Reading the interface of a minibinder and a Blastococcus protein

The target, a polyketide cyclase/dehydrase/lipid transport protein from Blastococcus colisei: MAAEETVRCTNAAGFSVAHPADWSVNRGDVLPGCSWFAAEPFTVPEASDVRLADITLSVQPGTDLFARWPDEIARSTVEVGGRPALRVEQVTGPGFYPEGTPITTYVVDLGPARDGDEVLVADTVGLPGSDHDRNVEVLDAMMASLALDGAGRV

The starting binder, 90 residues long: MAYLELEFESKKTAEEILEIFENIVKDYNGDLEQFLIDFIAKNLGYKEEDLEVKIGETQKGKFGILVFFDNKEDAEKFAKLFKKFIKENQ

Folding the sequences together gives this model.
């Protein structure tokens, strides 16, 4: 198997990741750059609360990282960018997502920031038409490559 | 096929977001799903029978709207139109 070419991008929230060179990544004109990743071209609408990409990364206020997630089928404690992190696998029941939707989520404890503790949430939701196995492989590789530059951290 | 998940990352709570929607949909007797179906049909030309709209809580525990579109361009158009509509009705 030939080695996949990767490119590194940096998010203004203080992290960088390597992603497949042939994937599309958002520019920083709406969302911070290096937030949305997809195997195919996309545009970012003016709204920052929209998921249109295969993989999303966002920094959020800290929550209880170890609380049980809905429909969780597996979890593991991992290290991402030298930080404690949780990798969670879900398969949804009936409800908001189509029943049986697989979801993989990393929650990375970024520690204290100006307005309290923060986490990085990196996820892929296996909705119909997505290549979830491929997206999970890319997400795992991205998290293994993640580096924190400490900018904006207390 | 493409989808749009609107997940509200704002400082507003789910209850505050619902209050905004209740004001917008009072002419629909509180039927937010029917309002969204009509909004999408009117603005993007979909037939109501072809639309699937879900309202609920995302995997992150935030208020969410999930809609399936024929293509990404329609999803992007809806996202822009709907966010503009919400902004104008606050």
């Amino acid at each position: 198997m030939a080695a996949e070419e990767t490119v590194r991008c940096t998010n203004a929230a203080g992290f960088s990741v390597a992603h497949p060179a042939d994937w599309s990544v958002n520019r920083g004109d709406v969302l911070p750059g290096c937030s949305w990743f997809a195997a195919e071209p996309f545009t970012v609408p003016e709204a920052s609360d929209v998921r249109l990409a295969d993989i999303t990364l966002s920094v959020q206020p800290g929550t209880d990282l170890f609380a049980r997630w809905p429909d969780e089928i597996a979890r593991s404690t991992v290290e991402v960018g030298g930080r404690p992190a949780l990798r969670v696998e879900q398969v949804t029941g009936p409800g908001f997502y189509p029943e049986g939707t697989p979801i993989t989520t990393y929650v990375v404890d970024l520690g204290p920031a100006r307005d309290g503790d923060e986490v990085l949430v990196a996820d892929t939701v296996g909705l119909p038409g997505s290549d979830h196995d491929r997206n999970v492989e890319v997400l795992d590789a991205m998290m293994a490559s993640l580096a924190l530059d400490g900018a904006g951290r207390v | 096929m493409a989808y749009l998940e609107l997940e509200f990352e704002s400082k507003k709570t789910a209850e505050e977001i619902l209050e905004i929607f209740e004001n917008i949909v009072k002419d629909y007797n509180g039927d937010l799903e029917q309002f969204l179906i009509d909004f999408i049909a009117k603005n993007l030309g979909y037939k109501e029978e072809d639309l699937e709209v879900k309202i609920g809580e995302t995997q992150k525990g935030k208020f969410g709207i999930l809609v399936f579109f024929d293509n990404k361009e329609d999803a992007e158009k809806f996202a822009k139109l709907f966010k503009k509509f919400i902004k104008e009705n606050q």

The site combines a target loop carrying Asp49, Val50 and Arg51, a patch around Phe96, Tyr97 and Leu127, and a strand surface including Ile103 and Asp123. All structures and binding outcomes here are computed, not measured. Each round changes the best design so far and is compared with it. Changed residues belong to the binder, and the partners they touch belong to the target.

Round 1. Ile20, in the first helix, has no steady target contact. Would changing isoleucine 20 to aspartate make the complex more or less stable?

Prediction: More stable, and the change is kept. Asp20 has no steady partner either, so the contacts do not explain the gain.

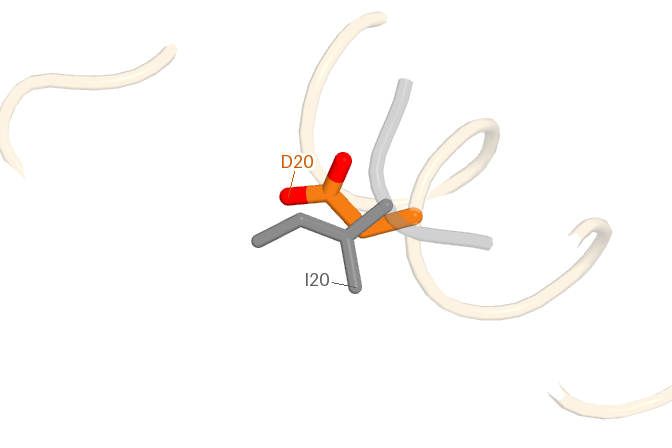
Isoleucine 20 to aspartate, with the old side chain gray and the new one orange; target residues, blue in close-ups, are too distant to appear. Here and below, any dashes link polar atoms that lie close in one sampled model; the text follows the consensus of the predictions, so the two can differ.

Round 2. Phe8, in the first strand, grazes Asp49, while neighboring Glu9 has no steady partner. What is the binding outcome of phenylalanine 8 to tyrosine with glutamate 9 to valine?

Prediction: A reduction. Both new residues only brush Asp49, and binder Lys83 loses its salt bridge to it. Neither change can be blamed alone.

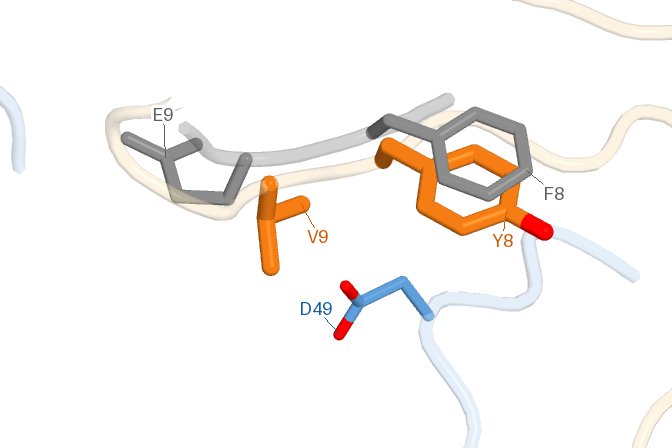
Phenylalanine 8 to tyrosine and glutamate 9 to valine, with target Asp49.

Round 3. Gly64, in the third strand, lightly touches Phe96. Is the interaction likely to be reinforced by glycine 64 to tryptophan?

Prediction: No, likely undermined severely. No reliable bound arrangement emerges, perhaps because there is no room for a bulky side chain.

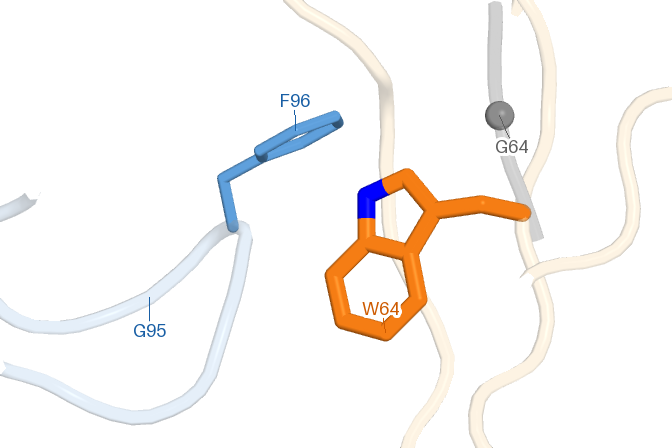
Glycine 64 to tryptophan, with target Gly95 and Phe96.

Round 4. Leu6, in the first strand, rests against Val50, and Lys54, in the second, against Phe96. Does leucine 6 to histidine with lysine 54 to valine render the binder less effective?

Prediction: Yes, less effective. Val54 still meets Phe96, but His6 leaves Val50 and hydrogen-bonds to Asp49. The lost hydrophobic contact may matter, though the changes are not separated.

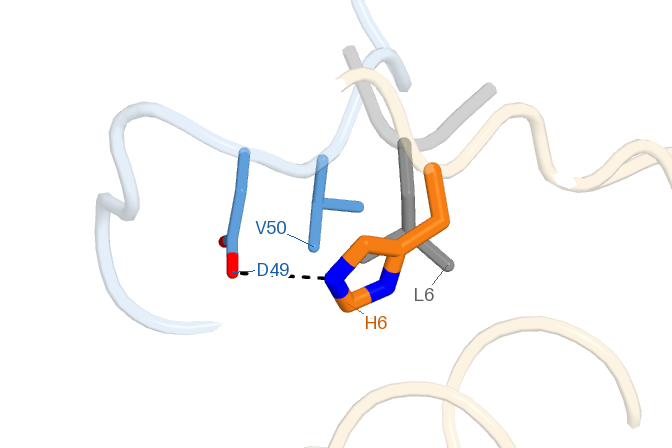
Leucine 6 to histidine, with target Asp49 and Val50.

Round 5. Glu5, in the first strand, lies against Arg51 and Tyr97, pairing backbones with the former and hydrogen-bonding to the latter. Which direction does binding move with glutamate 5 to alanine?

Prediction: Nowhere; it stays about flat, and Glu5 remains. Ala5 only skims Arg51 and Leu127, suggesting that glutamate's contacts bring little net benefit.

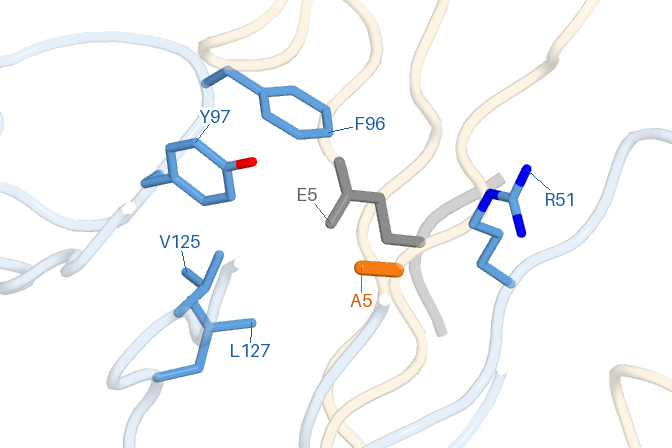
Glutamate 5 to alanine, with target Arg51, Tyr97 and Leu127.

Round 6. Glu7, in the same strand, makes a backbone hydrogen bond with Asp49 and a salt bridge with Arg51. With glutamate 7 to tyrosine, would the complex be more or less stable?

Prediction: Less stable. Tyr7 loses both interactions and just grazes Asp49. An acid beside the positive arginine probably helps hold this strand in place.

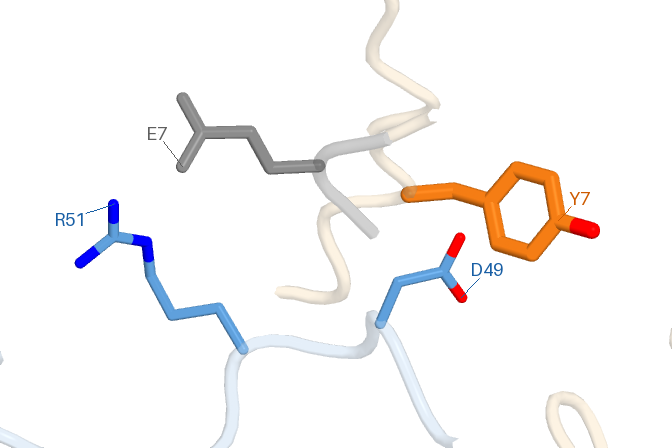
Glutamate 7 to tyrosine, with target Asp49 and Arg51.

Round 7. Leu66, in the third strand, nestles against Phe96, Tyr97 and Leu127. What does leucine 66 to phenylalanine do to binding?

Prediction: A large reduction. Phe66 keeps those partners and adds Pro98, so lost contacts are not the explanation. The rigid ring may fit this hydrophobic patch poorly.

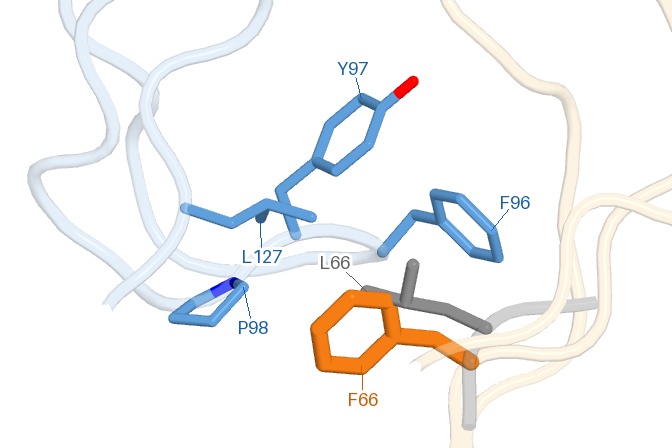
Leucine 66 to phenylalanine, with target Phe96, Tyr97, Pro98 and Leu127.

Round 8. Lys72, in the third helix, hydrogen-bonds to the backbone of Pro41 and leans on Phe42. Is lysine 72 to phenylalanine likely to reinforce the interaction?

Prediction: No, likely undermined. Phe72 meets Leu52 instead. Its ring cannot donate the hydrogen bond, which plausibly accounts for the loss.

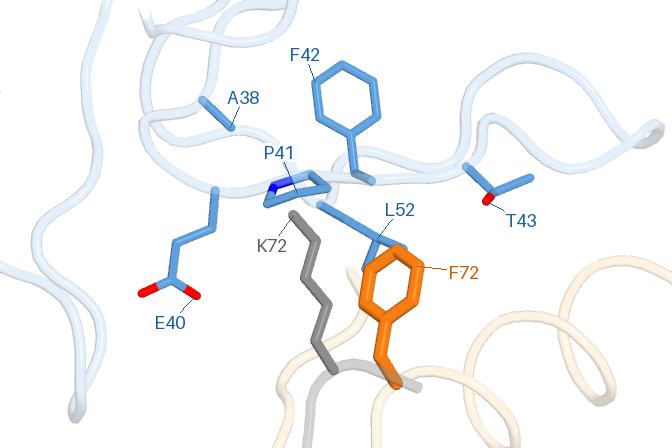
Lysine 72 to phenylalanine, with target Pro41, Phe42 and Leu52.

Round 9. Glu5 still contacts Arg51 and Tyr97, and Ala79, in the third helix, touches Pro45 and Val50. Does glutamate 5 to isoleucine with alanine 79 to valine make the binder less effective?

Prediction: No, more effective, and both are carried forward. Ile5 keeps the backbone bond to Arg51 and lies against it and Leu127, while Val79 meets Val44 and Val50. Better hydrophobic packing is a reasonable inference, but either change could be responsible.

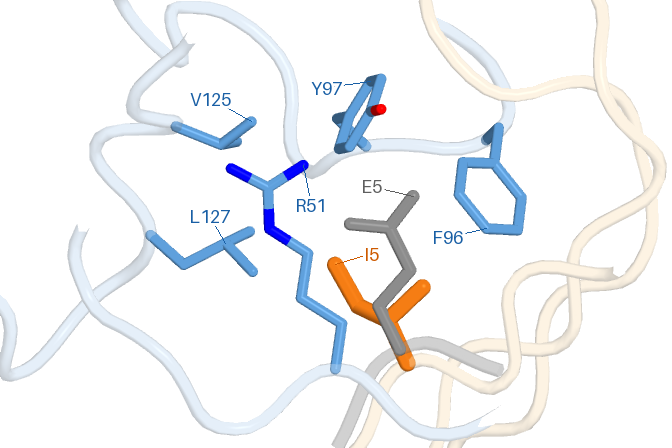
Glutamate 5 to isoleucine, with target Arg51, Tyr97 and Leu127.

Round 10. Gln59, in a loop, touches Trp69, Gln90 and Ile103 and hydrogen-bonds to Tyr97, Thr105 and Asp123. Ile65, in the third strand, brushes Phe96. Which way does binding move with glutamine 59 to threonine and isoleucine 65 to tyrosine?

Prediction: Downward. Thr59 retains only a contact with Tyr97, without the hydrogen bonds, and Tyr65 still just brushes Phe96. Threonine may be too short, although its effect is not isolated.

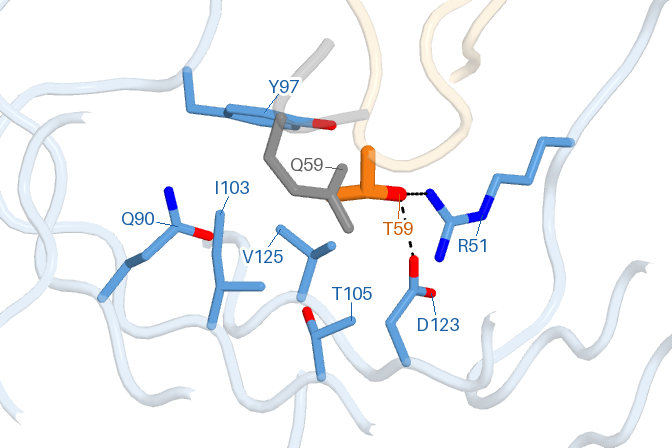
Glutamine 59 to threonine, with target Tyr97, Ile103, Thr105 and Asp123.

Round 11. Gln59 again has its bonds to Tyr97, Thr105 and Asp123. Would glutamine 59 to arginine leave the complex more or less stable?

Prediction: Less stable. Arg59 keeps the backbone bond to Tyr97 and touches Ile103 and Thr105, but forms no salt bridge with Asp123. Length and charge apparently cannot replace the amide's hydrogen bonds.

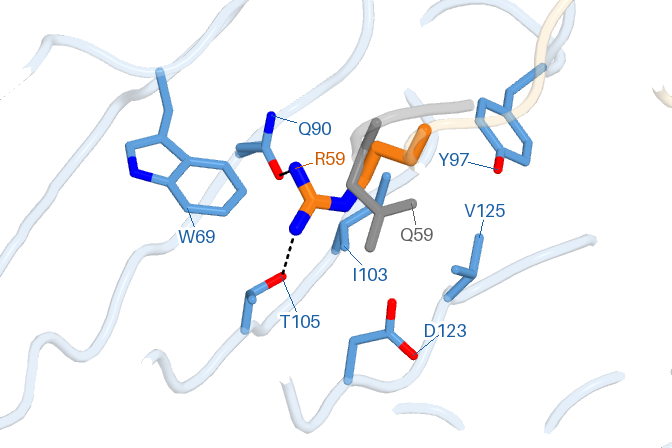
Glutamine 59 to arginine, with target Tyr97, Ile103, Thr105 and Asp123.

Round 12. Glu57, in the second strand, has only glancing contact with Phe96. What is the binding outcome of glutamate 57 to isoleucine?

Prediction: No meaningful shift, so Glu57 stays. Ile57 is equally peripheral, which probably leaves its hydrophobic surface unused.

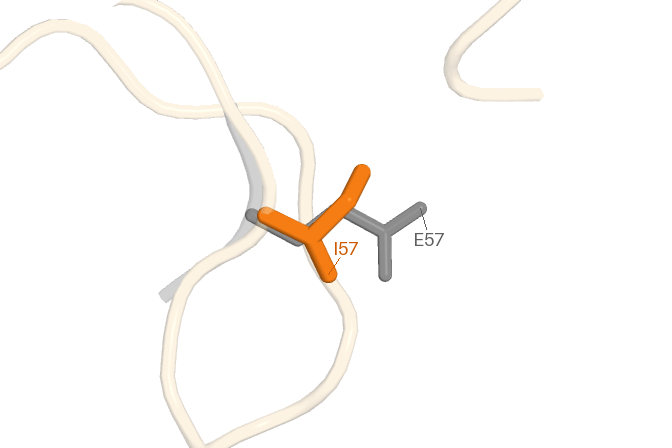
Glutamate 57 to isoleucine, with no target residue near enough to show.

Round 13. Leu6 sits against Val50. Is the interaction likely to be reinforced by leucine 6 to methionine?

Prediction: No, likely undermined. Like histidine, Met6 trades Val50 for Asp49, and binder Gln59 also loses contacts. Leucine's branched shape seems to matter as well as its hydrophobicity.

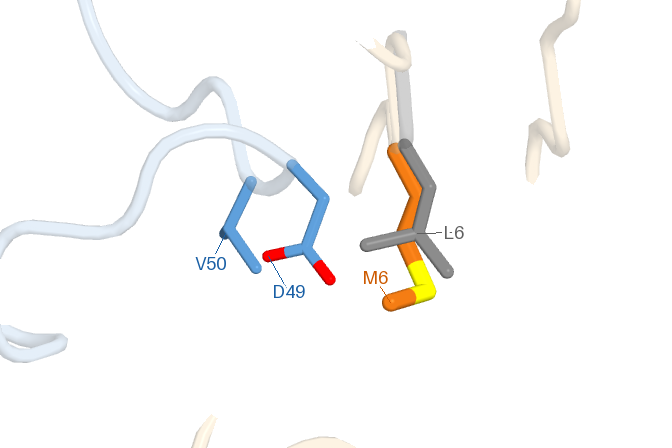
Leucine 6 to methionine, with target Asp49 and Val50.

Round 14. Ile55, in the second strand, skims Phe96, and Gln59 holds its polar network around Tyr97 and Asp123. Does isoleucine 55 to threonine with glutamine 59 to phenylalanine render the binder less effective?

Prediction: No, about equally effective, and the pair is not adopted. Thr55 remains marginal. Phe59 loses the side-chain hydrogen bonds but spreads across Trp69, Tyr97, Ile103, Val125 and their neighbors. Packing may partly compensate, or the two changes may offset each other.

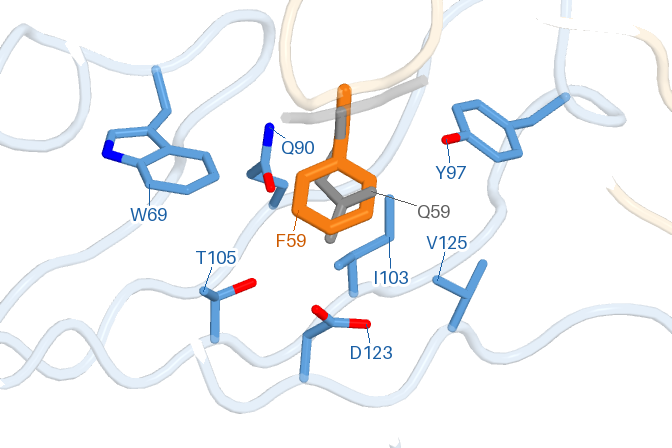
Glutamine 59 to phenylalanine, with target Trp69, Tyr97, Ile103 and Val125.

Round 15. Ile55 only skims Phe96. Which direction does binding move with isoleucine 55 to threonine alone?

Prediction: Upward, and the change is kept. Thr55 touches Phe96 just as lightly, so the contacts offer no explanation. The result suggests that Phe59 cancels this gain in the previous round.

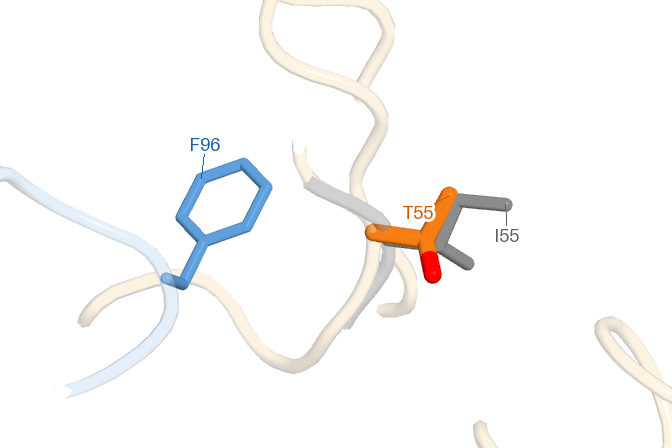
Isoleucine 55 to threonine, with target Phe96.

Round 16. Leu6 rests on Val50, and Gly64 grazes Phe96. With leucine 6 to aspartate and glycine 64 to methionine, would the complex be more or less stable?

Prediction: Far less stable. The binder shifts, Asp6 leaves Val50 for a salt bridge with Arg51, and Met64 presses against Phe96. Binder Ile5 loses its backbone bond to Arg51. Either change could disturb the fit.

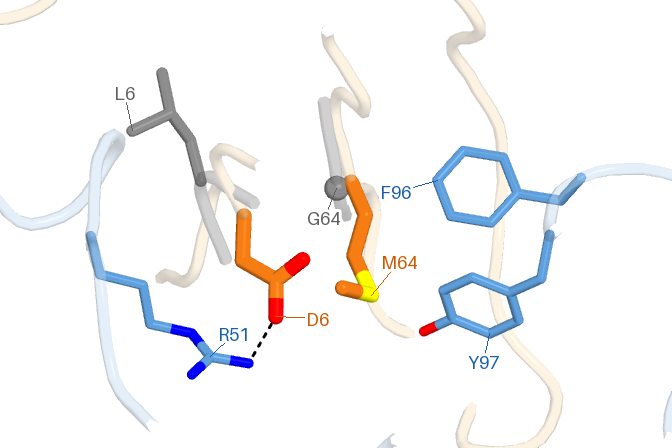
Leucine 6 to aspartate and glycine 64 to methionine, with the old binder laid onto the new pose and target Arg51, Phe96 and Tyr97.

The best design overall comes from round 15 and carries Ile5, Asp20, Thr55 and Val79. It is predicted to bind far better than the start, with a confidently modelled interface.

Its sequence: MAYLILEFESKKTAEEILEDFENIVKDYNGDLEQFLIDFIAKNLGYKEEDLEVKTGETQKGKFGILVFFDNKEDAEKFVKLFKKFIKENQ

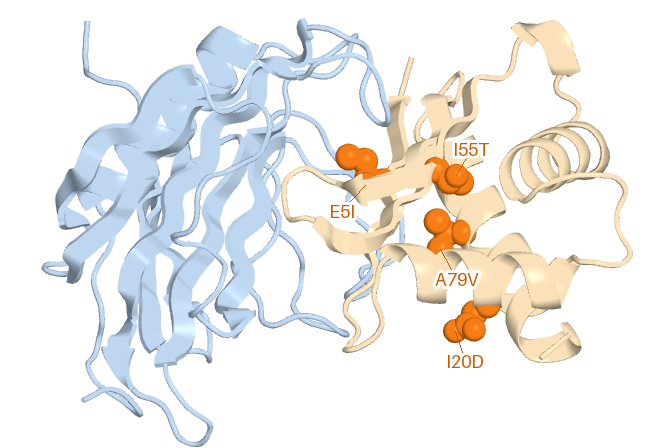
The whole final complex, target pale blue and binder pale orange, with side chains that differ from the start as orange spheres.

The predictions favor a first binder strand that pairs backbones with target Asp49 and Arg51, with leucine at 6 against Val50 and glutamate at 7 for Arg51. Isoleucine at 5 and valine at 79 are favored as a pair. Against the target's Phe96 patch, they favor leucine at 66 and glycine at 64. Glutamine at 59 best serves target Tyr97 and Asp123, and lysine at 72 suits the backbone of target Pro41. Aspartate at 20 and threonine at 55 help for reasons the contacts do not reveal.

They argue against bulk at 64 or 66, replacing Leu6, and exchanging the polar side chains at 7, 59 or 72 for aromatic rings, even when the ring touches more of the target.